Mutations in a minibinder against an MmcQ/YjbR family protein

The target was a bacterial MmcQ/YjbR family DNA-binding protein.

Target sequence: MRANDFRRIALRMTDAIEGAHMGHPDFRVNGRIFATLHPDNKYGMVKLTPDAQQKFVRENPSSFTPENGAWGRQGCTRVQLTAVDEDTLGEAMTLAWQDAVKKRAAGRSKIKRPASPRRPSRKR

Starting binder sequence: QYFKSLEDAISYFEDLEKEESDKEVKAHIKEIIKELKSLKNQGEKSISKSAYKKMFLFFFMYGQ

All structures described here, and every gain, loss or lack of change in binding, were computed rather than measured.

Candidate 1. His28Met gave predicted binding that was probably indistinguishable from the starting design's. In the binder's second helix, histidine lay against target Trp71; methionine kept that contact and also reached target Ala70. Elsewhere, binder Gln64 met target Arg113, while binder Tyr62 lost a backbone hydrogen bond with target Ser109. These exchanges brought no net benefit, and the starting design remained the parent.

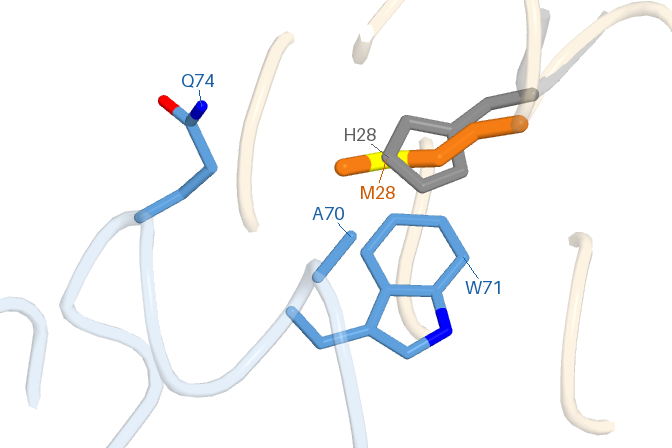
His28Met is shown with the old side chain in gray, the new one in orange, and target Ala70, Trp71 and Gln74 in blue. Throughout, dashed lines are the polar contacts of just the one model drawn; a bond that most other predictions lack is treated as absent in the text.

Candidate 2. When Tyr62Ala was introduced, predicted binding held steady. This third-helix tyrosine had rested against target Trp71, Gln74 and Ile111 and hydrogen-bonded to Gln74 and Ser109, whereas alanine only grazed the surface. Hydrogen bonds from binder Tyr12 and Met61 also disappeared. The tyrosine apparently contributed less than its contacts suggested, though alanine was not adopted.

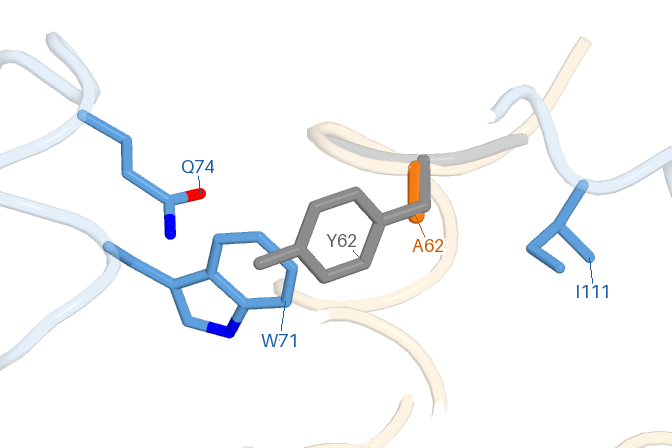
Tyr62Ala is shown beside target Trp71, Gln74 and Ile111.

Candidate 3. Tyr2Arg yielded a binder predicted to be equivalent to the parent, and was not kept. In the N-terminal loop, tyrosine had touched target Met22 and Pro114, while arginine merely brushed Pro117. That nonpolar contact seemed dispensable.

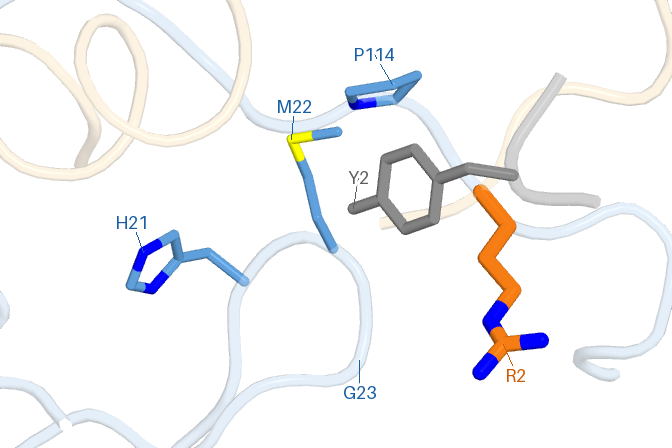
Tyr2Arg is shown with target His21, Met22, Gly23 and Pro114.

Candidate 4. Predicted binding rose with Lys53Tyr. The lysine, in the third helix, had placed its positive charge near target Arg78. Tyrosine instead hydrogen-bonded to target His38, Glu67 and Arg78 and settled against His38, Pro39 and Glu67. Binder His28 also gained a hydrogen bond to target Gln74, while binder Phe56 lost touch with target His38. Relief of charge repulsion plausibly helped, as may the fit of an uncharged side chain against Pro39. This candidate became the parent.

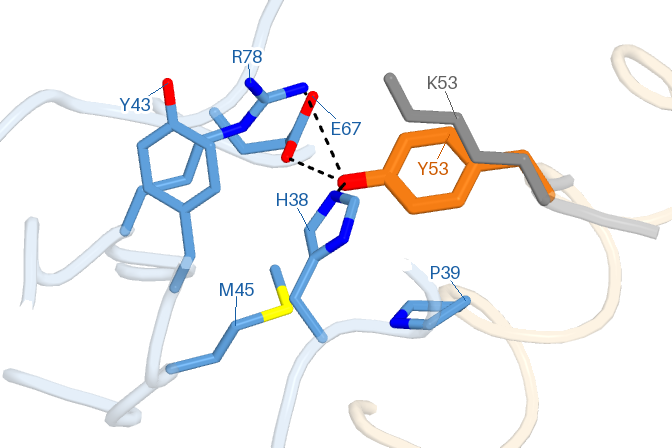
Lys53Tyr is shown among target His38, Pro39, Glu67 and Arg78.

Candidate 5. According to the structural model, Asp15Lys left binding unaffected. Neither side chain at this first-helix position made lasting contact with the target, which probably explains why reversing the charge mattered so little. The parent kept aspartate.

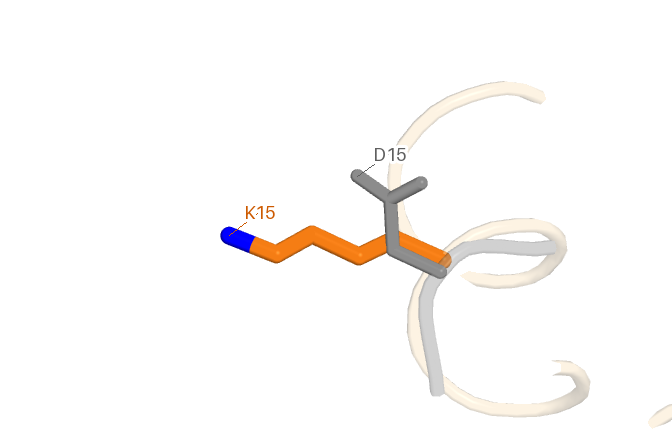
Asp15Lys is shown with no target residue near enough to draw.

Candidate 6. Glu20Leu, Tyr53Leu, Leu57Ile and Phe59Leu together came out about level with the parent in predicted binding. Loop residue Leu20 made fuller contact with target Ile111. In the third helix, Leu53 retained target Pro39 but none of the tyrosine's hydrogen bonds, Ile57 added target Met45, and Leu59 held target His21 and Met22 while releasing Arg113 and Pro114. Binder Glu19 gained a salt bridge to target Arg113. Gains may have offset losses, or removing the lysine's charge may have been what mattered most at position 53. The parent was unchanged.

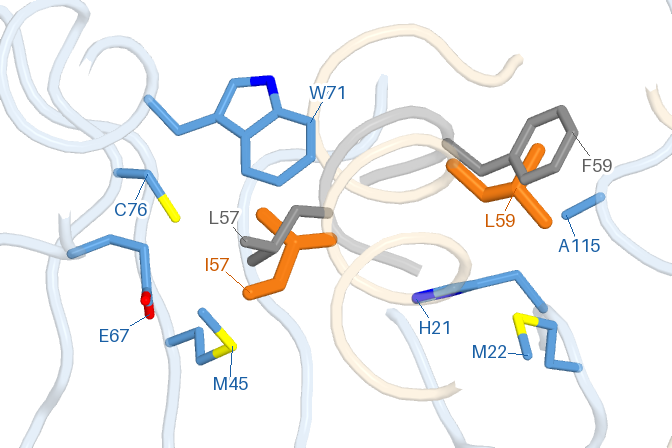
Phe59Leu and Leu57Ile are shown with target His21, Met22, Met45, Glu67 and Trp71.

Candidate 7. When Phe3His, Leu16Phe, Glu20Ile and Phe56Met were introduced, predicted binding declined sharply. Binder His3 lost target Pro114, Phe16 traded target Ile111 for Lys112 and Arg113, and Ile20 stayed marginal. In the third helix, Phe56 had nestled among target His21, His24, Thr36, Pro39 and Met45; methionine reached only Met22, His24 and Pro39. Binder Tyr53 also lost its hydrogen bond to target Arg78. A flexible chain may have filled the ring's site poorly, but the cost could not be assigned to one mutation. The set was discarded.

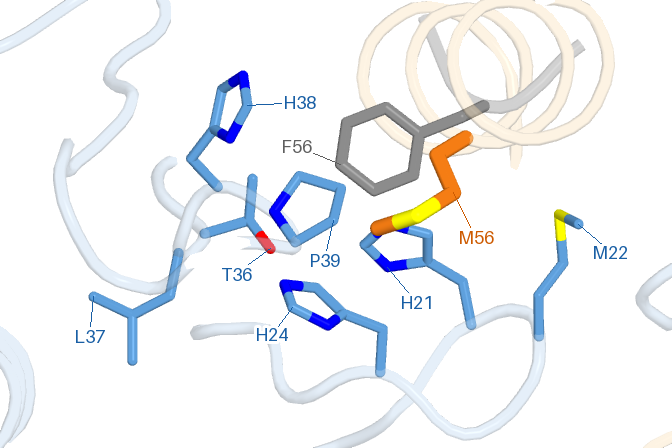
Phe56Met is shown with target His21, Met22, His24, Thr36 and Pro39.

Candidate 8. Gln1Asn, Lys26Leu, Gln42Lys and Tyr62Phe, applied together, yielded a binder predicted to be tighter. Position 1 at the N-terminus and positions 26 and 42 in the second helix had no persistent target contact before or after. Phe62 stayed against target Trp71 but gave up Ile111 and, lacking a hydroxyl, the hydrogen bond to Gln74. Binder Glu24 lost its bond to that glutamine too. The contacts did not explain the improvement, and no mutation could be singled out. All four passed into the new parent.

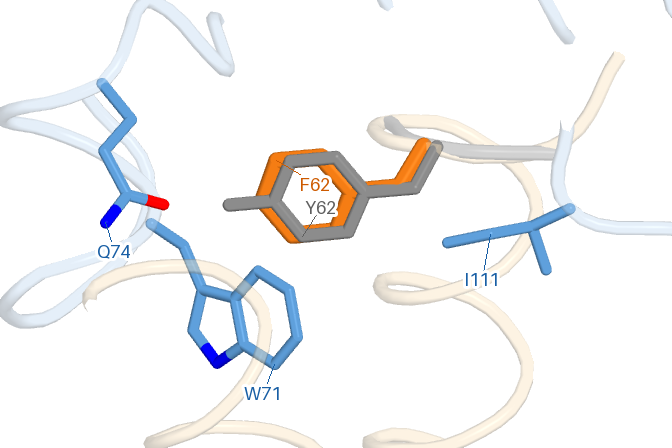
Tyr62Phe is shown beside target Trp71, Gln74 and Ile111.

Candidate 9. With Phe56Thr, predicted binding dropped steeply. The small, polar threonine only skimmed target His21, Met22 and His24, leaving Thr36, Pro39 and Met45 beyond its reach. Binder Tyr52, a helical turn away, lost its hydrogen bonds to target Met22 and His24. This single mutation suggested that the phenyl ring both filled its own site and steadied its neighbour, and Phe56 stayed.

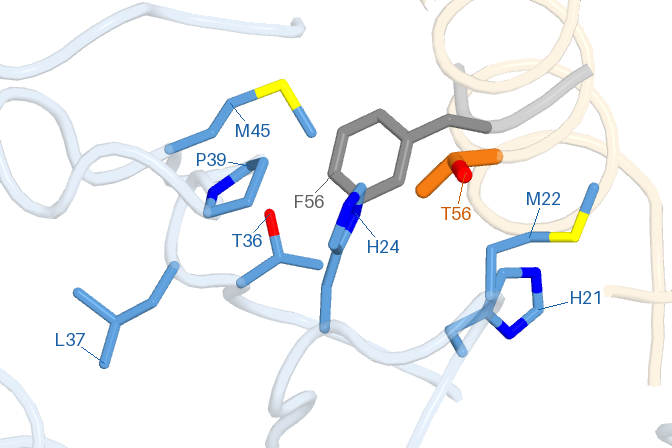
Phe56Thr is shown with target His21, Met22, His24, Thr36, Pro39 and Met45.

Candidate 10. In the model, Tyr52Asp, Lys54His, Phe60Val and Phe62Arg, all in the third helix, greatly decreased binding. Phe60 had been surrounded by target His21, Ile33, Ala35, Thr36, Met45, Val46, Lys47 and Cys76, with a backbone hydrogen bond to Lys47; valine reached just His21 and Ile33. Asp52 kept only a hydrogen bond to target His24, Arg62 left target Trp71, and His54 remained peripheral. The binder shifted, and its Tyr53 parted from target Glu67. Underfilling the largely hydrophobic Phe60 pocket was a likely contributor, though it was not tested alone. None was retained.

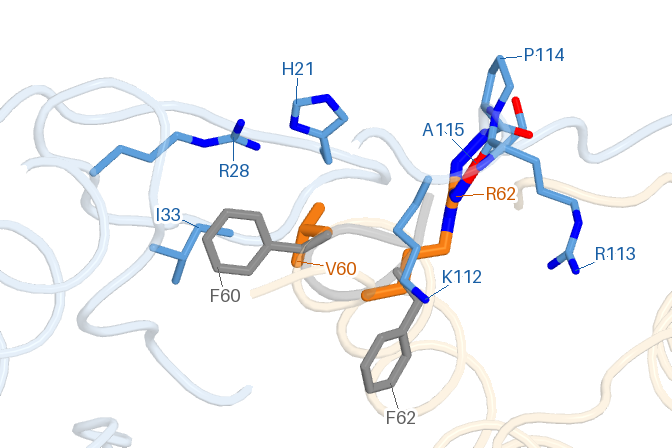
Phe60Val and Phe62Arg are shown on superposed binders with target His21, Arg28, Ile33 and Pro114.

Candidate 11. Tyr2Ser probably made no difference to binding, by the prediction. Serine abandoned the tyrosine's contacts with target Met22 and Pro117 and formed no steady replacement, again suggesting that this loop position carried little load. The parent stood.

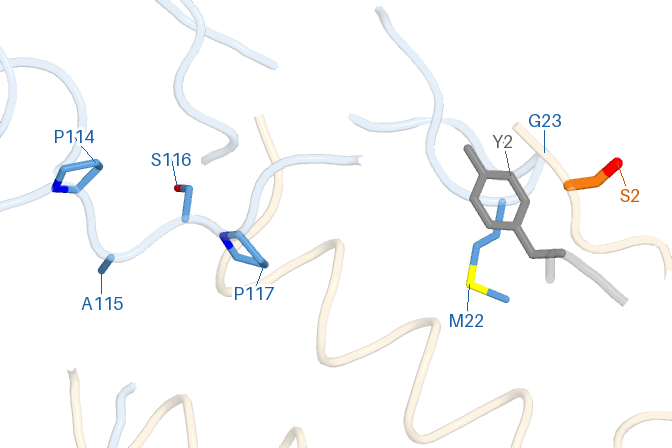
Tyr2Ser is shown with target Met22, Pro114 and Pro117.

Candidate 12. When Gly63Pro was introduced, predicted binding fell drastically. The glycine, just past the third helix, had scarcely touched target Ile111. The proline variant could not be placed reliably on the target, so there were no new contacts to interpret. Proline restricts the backbone and lacks an amide hydrogen, which may have disrupted the end of the helix. Glycine was kept.

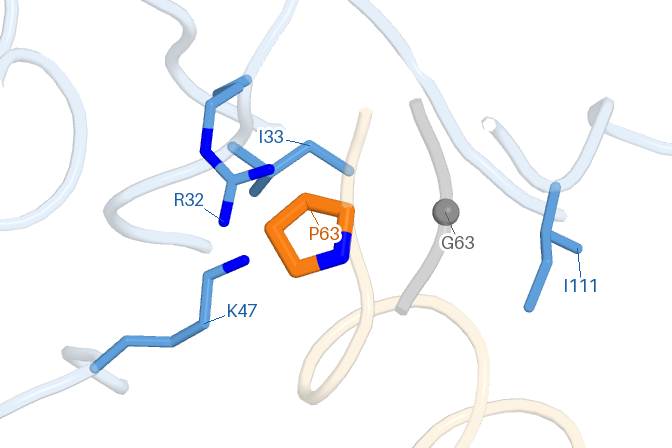
Gly63Pro is laid onto the parent's pose beside target Arg32, Ile33, Lys47 and Ile111.

Candidate 13. Tyr2Phe produced a binder expected to match the parent. The ring still lay against target Met22 but lost Pro117. Since arginine, serine and phenylalanine all fared about as well as tyrosine, position 2 appeared broadly tolerant, and it was left as it was.

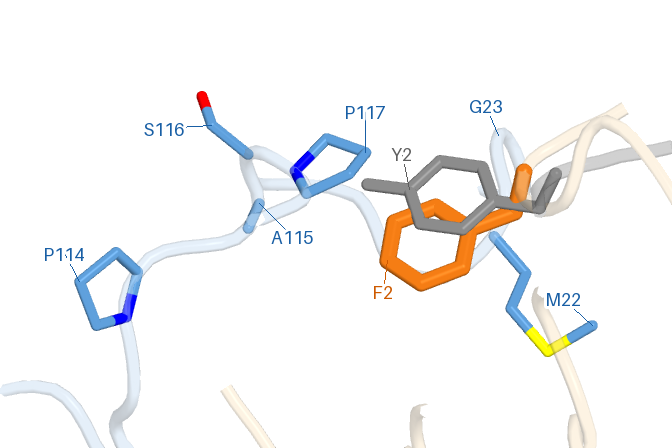
Tyr2Phe is shown with target Met22, Pro114 and Pro117.

Candidate 14. Given Lys4Tyr, His28Lys, Leu57Phe and Phe59Ile, computed binding dropped far below the parent's. Loop residue Tyr4 found target Arg119, Lys28 kept target Trp71 but lost the hydrogen bond to Gln74, and Ile59 lost target Pro114. The bulkier Phe57 added target His38 to the leucine's contacts with Met45, Glu67 and Trp71. Meanwhile binder Tyr53 exchanged its hydrogen bonds to target His38 and Glu67 for one to Asp40. Phe57 may have crowded the tyrosine, although the other mutations could also have been responsible. The set was dropped.

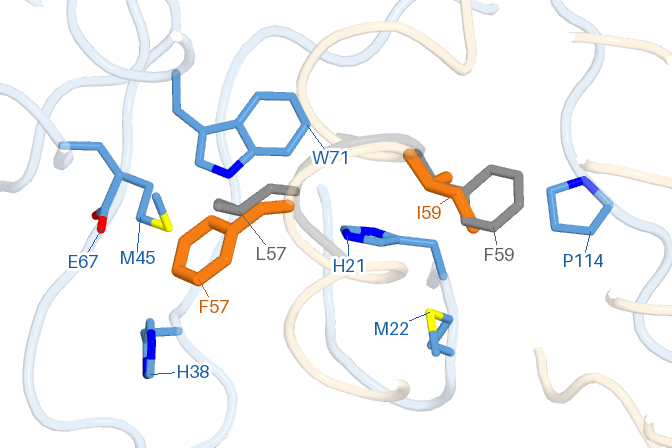
Leu57Phe and Phe59Ile are shown with target His21, Met22, His38, Met45, Glu67, Trp71 and Pro114.

Candidate 15. According to the model, Tyr52Leu, Phe56Leu, Leu57Val and Phe59Pro severely weakened binding. The original residues had covered a surface running from target His21, Met22 and His24 across to Met45 and Trp71, and no dependable binding arrangement emerged without them. Smaller side chains, a helix-disrupting proline, or both could have accounted for this. The parent was retained.

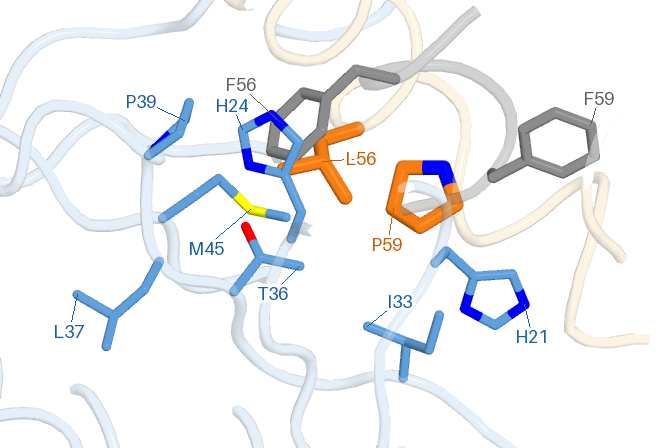
Phe56Leu and Phe59Pro are shown with target His21, His24, Ile33, Thr36, Pro39 and Met45.

Candidate 16. Glu24Lys, His28Leu, Phe56Tyr and Phe59Leu were flagged by the prediction as much looser than the parent. In a displaced pose, Lys24 made a backbone hydrogen bond with target Gln74, and Leu28 lay against target Ala70, Trp71 and Gln74. Tyr56 left most of the phenylalanine's site and hydrogen-bonded to target Asp26 and Arg28, while Leu59 gave up target His21 and Met22 for a backbone bond with Arg113. Binder Tyr52 lost its hydrogen bonds. The added hydroxyl at position 56 may have favored polar partners elsewhere, but its effect was not isolated. Nothing was carried forward.

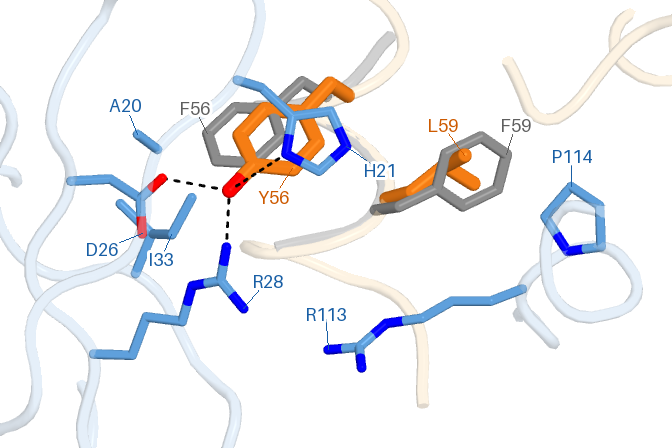
Phe56Tyr and Phe59Leu are shown on superposed binders with target His21, Asp26, Arg28, Ile33, Arg113 and Pro114.

Candidate 17. When Tyr52Ile was introduced, predicted binding declined greatly. Tyrosine had rested on target Met22 and His24, hydrogen-bonding to His24 and the Met22 backbone. Isoleucine preserved only nonpolar contact with Met22. The binder moved, and its Tyr53 lost hydrogen bonds to target His38 and Glu67; new salt bridges from binder Glu20 and Asp22 to target Arg108 evidently did not compensate. Tyr52 seemed to hold the helix in register, and it was kept.

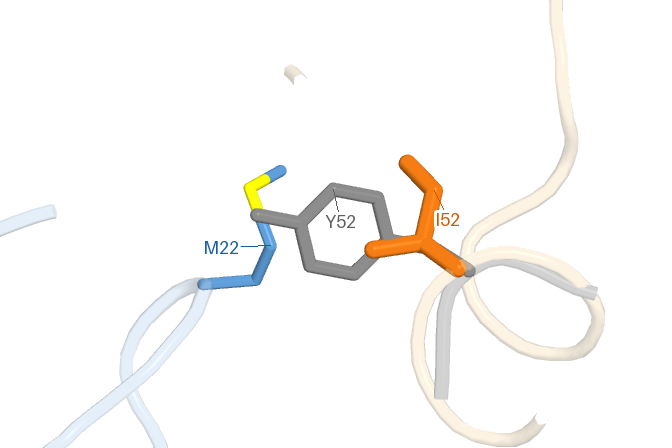
Tyr52Ile is shown on superposed binders beside target Met22.

The best design was candidate 8, which carried Gln1Asn, Lys26Leu, Gln42Lys, Lys53Tyr and Tyr62Phe. It was predicted to bind far better than the starting design, with a confidently modelled interface.

Final binder sequence: NYFKSLEDAISYFEDLEKEESDKEVLAHIKEIIKELKSLKNKGEKSISKSAYYKMFLFFFMFGQ

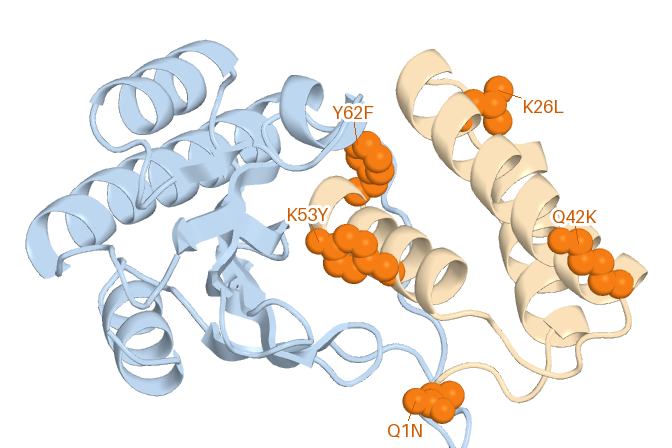
The final complex is shown with the target in pale blue, the binder in pale orange, and side chains that differ from the start as orange spheres.

The predictions favored a binder built around an aromatic, largely hydrophobic third helix. Single mutations supported tyrosine at position 52, bonded to target Met22 and His24, and phenylalanine at 56, seated among target His21, Thr36, Pro39 and Met45. At 53 they favored tyrosine over a positive charge near target Arg78, and leucine was tolerated in one combination. Phe60 filled the pocket around target Ile33, Val46 and Cys76, although the case for its large ring rested on contacts and a combined mutation. Nonpolar binder residues completed the face: Met55 and Phe59 against target Met22, and Leu57, Phe58, Met61 and Phe62 around target Trp71.

Binder positions 2, 15, 28 and 62 tolerated the single substitutions tried. The predictions disfavored replacing Tyr52 or Phe56 with smaller side chains and putting proline at 63. Less specifically, they disfavored combinations containing tyrosine at 56, phenylalanine at 57, proline at 59 or valine at 60. New contacts at the rim did not restore predicted binding once the central aromatic contacts were lost.